# Fitting a minibinder to the charged helices of HigA

How do you grip a surface where small, greasy side chains sit right beside charged ones? That is the problem posed by this site on the bacterial killer suppression protein HigA, where alanines and a valine lie among arginines, aspartates and a lysine. Covering nonpolar surface generally helps a complex form, but covering a charge without giving it a partner is costly.

The target sequence is: MDILYADRDLEDLCTDERRAKRELGPKGFKKLRARLADLEAAARVTDLVAGRPHPLKADRGGQFALDLDGACRLVFRSAVQPPPAALAGGIAWNQVTSIEIVYLGDYHD

The starting design, a 71-residue minibinder, is: QRFLRRVRRLFRRSGRFTRRYDRVLRRATRLSRRQQEAFLRRLELVFDDDDPEIEETLESIFEMIERILSQ

Modelled complex:
Amino acid sequence: MDILYADRDLEDLCTDERRAKRELGPKGFKKLRARLADLEAAARVTDLVAGRPHPLKADRGGQFALDLDGACRLVFRSAVQPPPAALAGGIAWNQVTSIEIVYLGDYHD
Amino acid sequence: QRFLRRVRRLFRRSGRFTRRYDRVLRRATRLSRRQQEAFLRRLELVFDDDDPEIEETLESIFEMIERILSQ
């Protein structure tokens, strides 16, 4: 699927190998590369398998996370806004076919 | 055909056979050219990175292919 980035700094962090290795470490960098490759290959968000894919709640409602190394996460939302609605409420993630990365980093200290 | 040959080449370079995944791979020939190239790039990462969890990683990749194909 198509991958957008919320800003240039986030795009540089995700796509510049030297920066990603420095900021995430070698294990975090390898996980990031794997998660981005899975996102590229998937047709929709619900195709994702690796990284404990799950929607977020509360202050990050409408966002979706993939685990990297340790507590580090790659967080994204539907690129189409408003996102497709599920019949039961919330987002129909099985209809999300393009995403915008909004956060990469440790969720809690 | 070219997709299958390229996947089998990747597996052979790592000393592996595709037999466990052949049913899924034959169905994957129905994927778009874009998706096939994305899966080849994904598989290259597995073997290039010398992934210590390679069997689990391969299983997750082929499960993702199955999810795409079941749509």
């Amino acid at each position: 699927m198509d991958i957008l980035y919320a800003d240039r700094d986030l795009e540089d962090l995700c796509t510049d190998e030297r920066r990603a290795k420095r900021e995430l470490g070698p294990k975090g960098f390898k996980k990031l590369r794997a998660r981005l490759a899975d996102l590229e290959a998937a047709a929709r968000v619900t195709d994702l398998v690796a990284g404990r894919p799950h929607p977020l709640k509360a202050d990050r409602g409408g966002q979706f996370a993939l685990d990297l190394d340790g507590a580090c996460r790659l967080v994204f939302r539907s690129a189409v806004q408003p996102p497709p609605a599920a019949l039961a409420g919330g987002i129909a993630w099985n209809q999300v076919t393009s995403i915008e990365i909004v956060y990469l980093g440790d969720y809690h200290d | 055909q070219r997709f299958l040959r390229r996947v089998r080449r990747l597996f052979r370079r790592s000393g592996r056979f595709t037999r466990r995944y052949d049913r899924v791979l034959r169905r994957a020939t129905r994927l778009s050219r874009r998706q096939q190239e994305a899966f080849l790039r994904r598989l290259e990462l597995v073997f290039d990175d010398d992934d210590p969890e390679i069997e689990e990683t391969l299983e997750s990749i082929f499960e993702m292919i199955e999810r795409i194909l079941s749509q």

All the structures and binding effects described here come from computer prediction, not laboratory measurement. The binder meets the target through helix 3, helix 4, the loop between them and its final residue. Each variant is built on the best design so far and compared with it, and edits always refer to the binder.

## Helix 3 and the loop that follows

Is L45V+D49E a neutral change for binding? No, it is predicted to be detrimental. The binder's Val45 touches the target's Arg33, as leucine did. In the loop, Glu49 keeps the salt bridge that aspartate made with Arg33 and also reaches the target's Lys30. These contacts don't explain the decline, though valine is smaller than leucine and less comfortable in a helix.

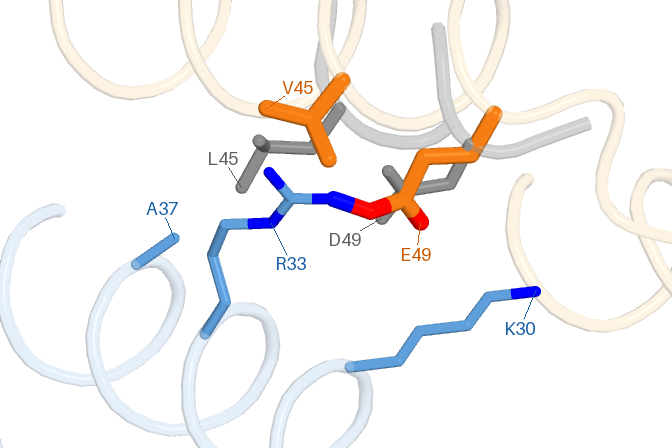
D49E and L45V near the target's Lys30, Arg33 and Ala37, with old side chains in gray, new ones in orange and target residues in blue. In every panel, a dashed line is a polar contact in that particular model; the text follows the consensus of the predictions, so the two can differ.

How does R34E+V46A change affinity for the target? The prediction is that it rises. The binder's Arg34 formed a salt bridge with the target's Asp2, while Glu34 has no lasting partner, and position 46 has none before or after. Evidently that bridge is dispensable. Trimming the positive charge of an arginine-rich binder may help, as may alanine's taste for helices, but the two cannot be separated. Both edits carry forward.

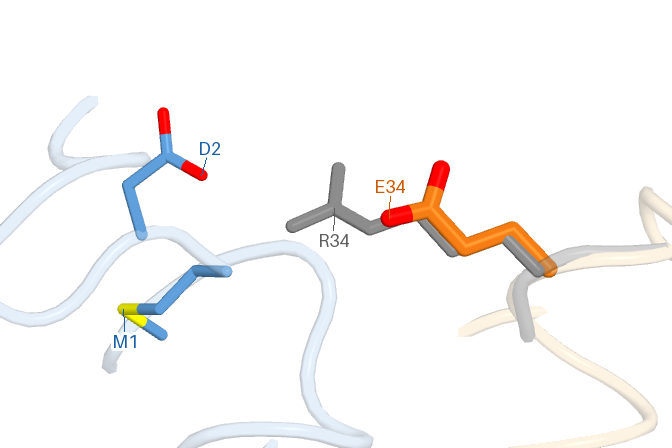
R34E beside the target's Met1 and Asp2.

If we swap in R42K+L45I+D49N, does the binder hold on any differently? Yes, its predicted hold is far weaker, with no reliable placement on the target. The binder's Arg42 lay across the target's Ala34 and Ala37 and paired with Asp38, while Leu45 and Asp49 both met the target's Arg33. Lysine lacks arginine's broad, hydrogen-bonding tip, and asparagine has no charge, so two salt bridges may suffer at once.

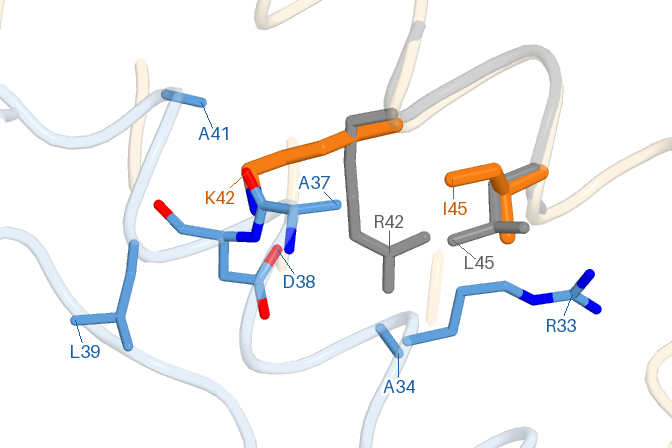
R42K and L45I, laid onto the earlier design's pose, near the target's Arg33, Ala34, Ala37 and Asp38.

## Helix 4 and the target's Asp38 and Asp47

With R41Q+M64D, would the complex be more or less stable? Much less stable, by prediction, and no dependable pose emerges. The binder's Arg41 only grazed the target's Glu40, but Met64 nestled among the target's Asp38, Ala42 and Asp47. An aspartate there would put negative charge between two others, which makes it the likelier culprit.

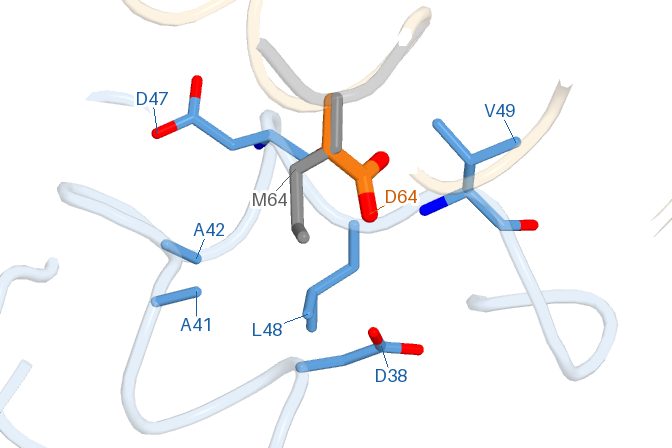
M64D, laid onto the earlier design's pose, among the target's Asp38, Ala42 and Asp47.

Does M64Q+I68F+Q71T leave binding untouched? No, it is predicted to be very harmful. The binder's Gln64 hydrogen-bonds to the backbone of the target's Asp38 but gives up methionine's contact with Ala42. Phe68 keeps the target's Ala42 and Ala43 yet loses Asp47, which isoleucine reached. Thr71 preserves contact with the target's Arg44 and forms a hydrogen bond to it, and the binder's Gln35 gains one to the backbone of the target's Ala41. Extra hydrogen bonds apparently cannot make up for a poorer nonpolar fit.

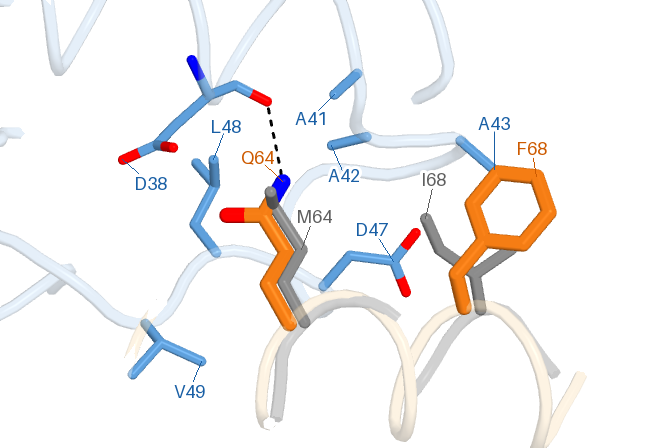
M64Q and I68F near the target's Asp38, Ala42, Ala43 and Asp47.

## Beside the target's Arg33 and Val49

What does L45D+S60M do to affinity? It is expected to fall sharply, and the binder no longer finds a convincing position. Its Leu45 rested against the target's Arg33, and its Ser60 against the target's Val49. Aspartate might seem a natural partner for arginine, but an arginine also has a greasy stem, which leucine can cover and aspartate cannot. The bulkier Met60 may share the blame.

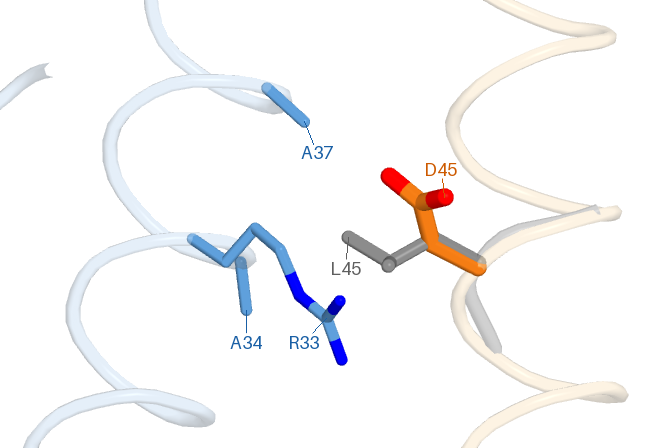
L45D, laid onto the earlier design's pose, near the target's Arg33, Ala34 and Ala37.

Does L45I+S60H alter the binder's grip? Yes, it is predicted to hold on better. The binder's Ile45 keeps a nonpolar side chain against the target's Arg33, while His60 extends serine's contact with the target's Val49 to include Ala50. That wider coverage is a plausible source of the gain, although neither edit is tested alone. Both are kept. Since isoleucine is tolerated here, R42K and D49N become the stronger suspects in the earlier variant that shared L45I.

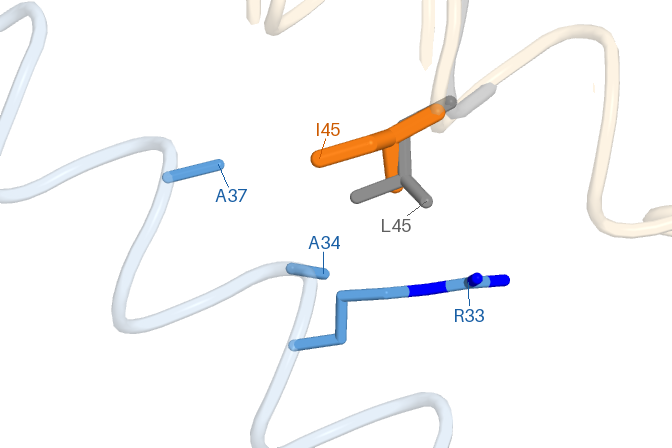
L45I beside the target's Arg33, Ala34 and Ala37.

## The center of the interface and its rim

Would R27V+E34R+M64L make the complex more or less stable? Less stable, in the prediction. Position 27 of the binder stays clear of the target. The restored Arg34 bridges to the target's Asp2 and hydrogen-bonds to the backbone of Met1, and Leu64 touches the same residues as methionine. Elsewhere, the binder's Ile45 picks up the target's Ala34, but its Arg42 fits less closely against the target's Asp38 and sits near the like-charged Arg35. That shift may outweigh the additions.

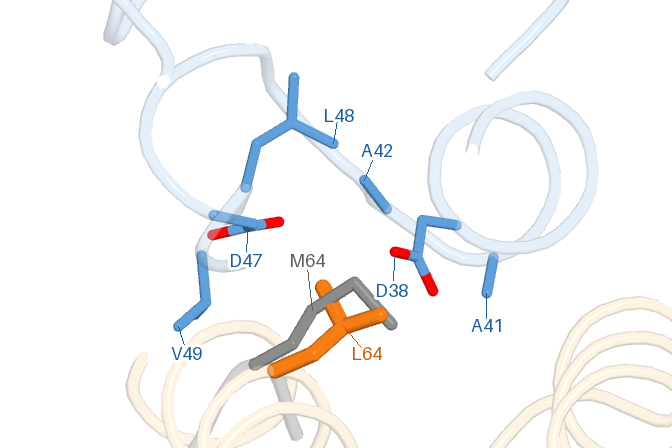
M64L among the target's Asp38, Ala42 and Asp47.

Is A38V+I45M neutral as far as binding goes? No, the computed effect is unfavorable. Both larger side chains touch more: the binder's Val38 adds the target's Glu40 to Ala41, and Met45 adds the target's Ala37 to Arg33. Meanwhile, the binder's Arg42 loses its snug fit with the target's Asp38, and its Ile68 slips off the target's Ala42. Added bulk on helix 3 may nudge the whole binder out of place.

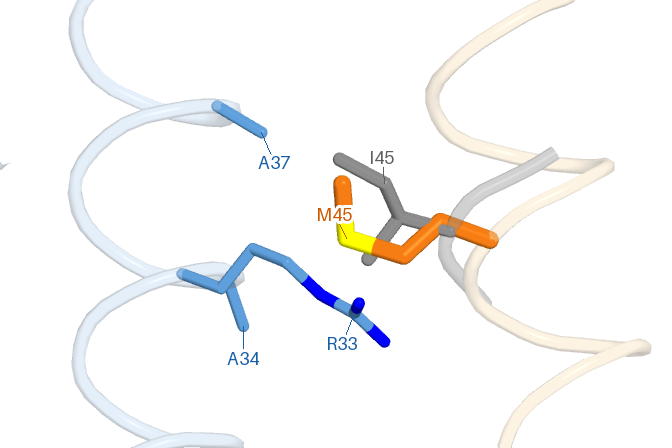
I45M near the target's Arg33, Ala34 and Ala37.

How does affinity respond to E34R+M64L, with position 27 left alone? It is predicted to drop. The binder's Arg34 regains the target's Asp2, Leu64 keeps methionine's neighbors, and the binder's Gln35 and Ala38 gain contacts with the target's Ala41 and Glu40, respectively. Once more, though, the binder's Arg42 lies less closely against the target's Asp38. So the decline does not require R27V, but it could stem from either the restored positive charge or leucine's branched shape.

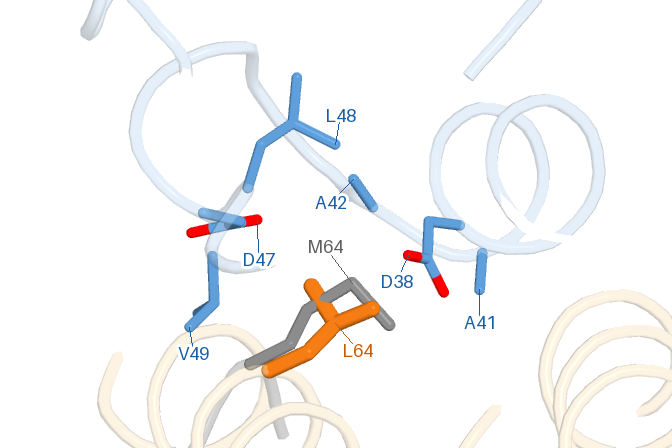
M64L with the target's Asp38, Ala41, Ala42 and Asp47.

If we swap in A38Y+D49E, does the hold change? Yes, the modelled hold is much weaker. The binder's Tyr38 puts a large ring against the target's Glu40 and Ala41, where alanine met only Ala41. Glu49 still touches the target's Lys30 but loses aspartate's backbone hydrogen bond to it and the salt bridge with Arg33. As with Val38, the binder's Ile68 leaves the target's Ala42, which suggests that position 38 has little room to spare.

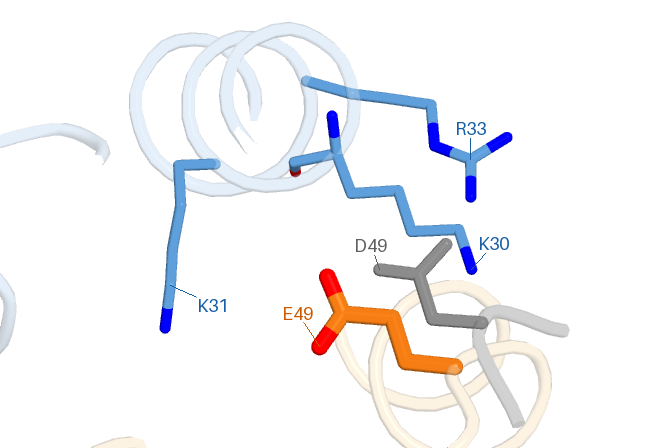
D49E near the target's Lys30, Lys31 and Arg33.

## Across the target's Lys30 to Val49

Would I68L+Q71L stabilize or destabilize the complex? It is predicted to destabilize it greatly. The binder's Leu68 keeps the target's Ala42 and Ala43 but, like phenylalanine, misses Asp47. Leu71 cannot make glutamine's hydrogen bond to the target's Arg44 and only brushes it. The binder's Met64 also loses the target's Ala42. Shape at 68 and polarity at 71 may both matter.

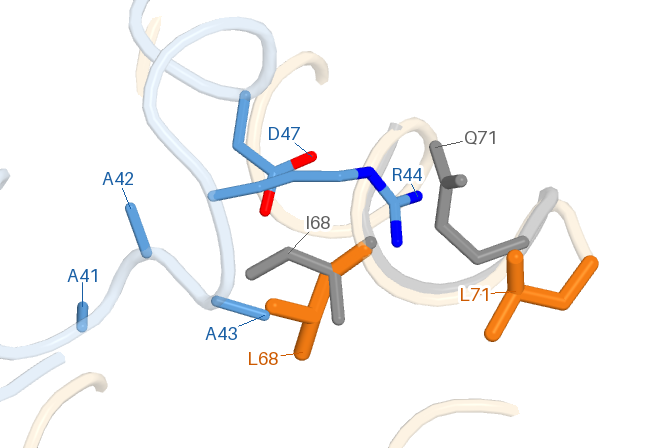
I68L and Q71L near the target's Ala42, Ala43, Arg44 and Asp47.

Does binding stay the same with A38Q+R42I+E63D? No, the predicted loss is large, and the binder's placement becomes uncertain. Isoleucine cannot replace the salt bridge from the binder's Arg42 to the target's Asp38. Glutamine adds bulk where the binder's Ala38 met the target's Ala41, and Asp63 has less reach than the glutamate that touched the target's Val49. Any of these could contribute.

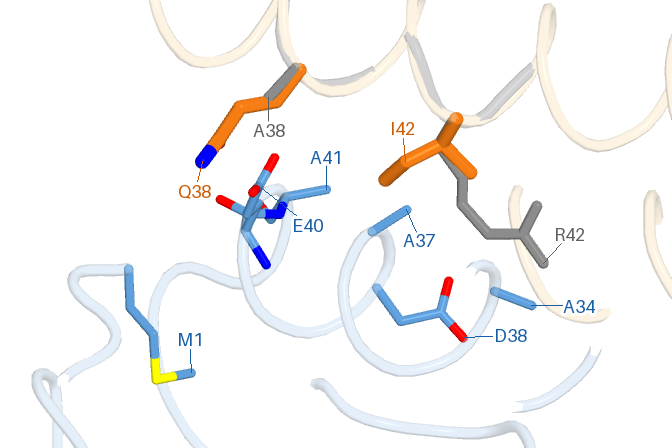
R42I and A38Q, laid onto the earlier design's pose, near the target's Ala34, Ala37, Asp38 and Ala41.

Which way does Q35L+D49S move affinity? Steeply down, according to the prediction, which settles on no trustworthy pose. The binder's Gln35 made only glancing contact with the target's Ala43, whereas Asp49 engaged both Lys30 and Arg33 on the target. Serine removes the negative charge facing this positive pair, a likely cost that echoes the D49N variant.

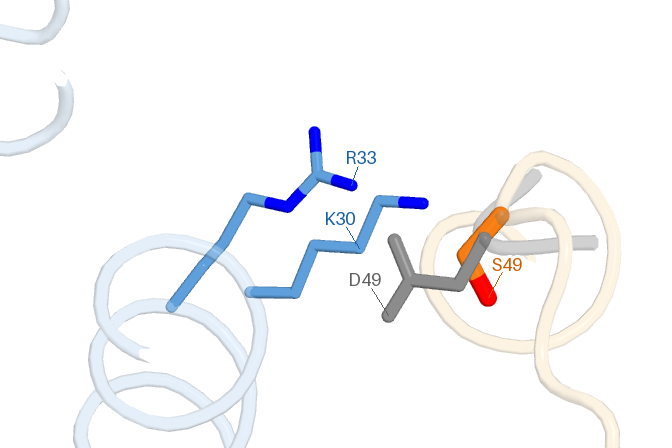
D49S, laid onto the earlier design's pose, beside the target's Lys30 and Arg33.

With M64Y+R67Q swapped in, does the binder hold on differently? Yes, it is expected to lose much of its hold, and no clear binding arrangement appears. Tyrosine may be too bulky for the spot the binder's Met64 filled. The binder's Arg67 hydrogen-bonded to the backbone of the target's Thr46 and Leu48 while lying along Asp47 and Val49, a span that shorter, neutral glutamine probably cannot cover.

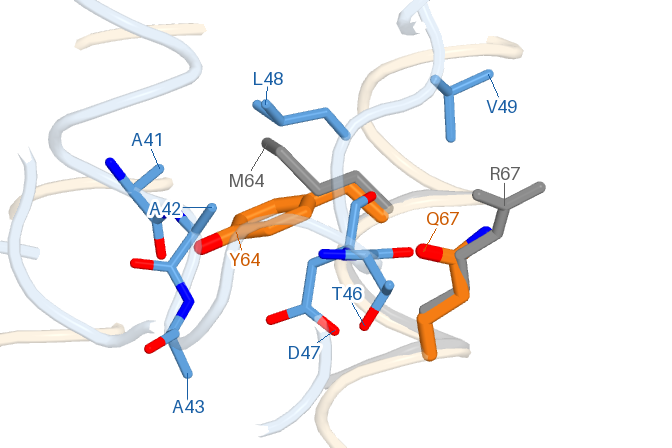
R67Q and M64Y, laid onto the earlier design's pose, near the target's Ala42, Thr46, Asp47, Leu48 and Val49.

Would D48E+I65V+Q71N leave the complex more or less stable? More stable, as modelled. The binder's Asp48 had no steady partner, but the longer Glu48 makes a backbone hydrogen bond with the target's Lys30 and a salt bridge with Arg33, a bridge that the binder's Asp49 now gives up. Asn71 retains the hydrogen bond to the target's Arg44, and position 65 remains out of contact. The binder's Gln35 and Ala38 gain contacts with the target's Ala41 and Glu40, though its Arg42 sits less snugly against the target's Asp38. That loosening, seen in weaker variants too, is therefore not decisive by itself. All three edits are kept, with none singled out for credit.

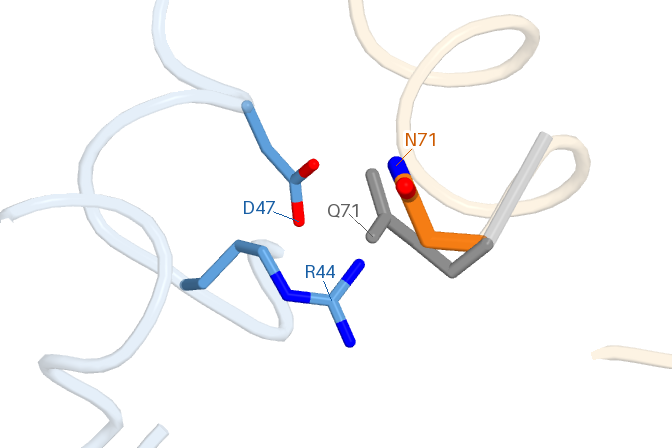
Q71N near the target's Arg44 and Asp47.

## What HigA wants from a binder

The best design overall carries R34E+L45I+V46A+D48E+S60H+I65V+Q71N. It is predicted to bind far better than the start, and its interface is modelled with confidence.

Its sequence is: QRFLRRVRRLFRRSGRFTRRYDRVLRRATRLSREQQEAFLRRLEIAFEDDDPEIEETLEHIFEMVERILSN

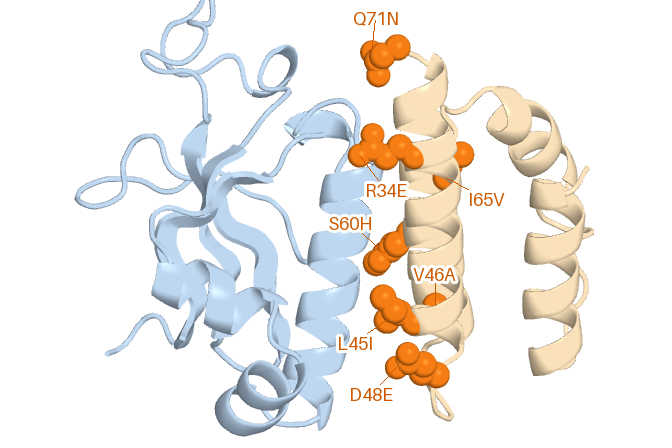
The final complex, with the target in pale blue, the binder in pale orange and side chains that differ from the start as orange spheres.

Because the edits came in groups, these preferences are inferences. On the binder's helix 3, the predictions favor a small alanine at 38 against the target's Ala41, arginine at 42 to pair with the target's Asp38, and nonpolar isoleucine at 45 against the target's Arg33. In the loop, they favor acidic residues, Glu48 alongside Asp49, facing the target's Lys30 and Arg33.

On helix 4, they favor histidine at 60 by the target's Val49, flexible methionine at 64 between the target's Asp38 and Asp47, arginine at 67 to bond with the target's backbone, and isoleucine at 68 against the target's Ala42 and Asp47. Position 71 suits a polar side chain that can hydrogen-bond to the target's Arg44.

The predictions discourage bulk at binder position 38, replacing Arg42 or Arg67, neutralizing Asp49, and putting an acid at 45 or a polar or aromatic residue at 64. Nor do they reward reaching for the target's Asp2: a design can gain contacts and still be predicted to bind less well.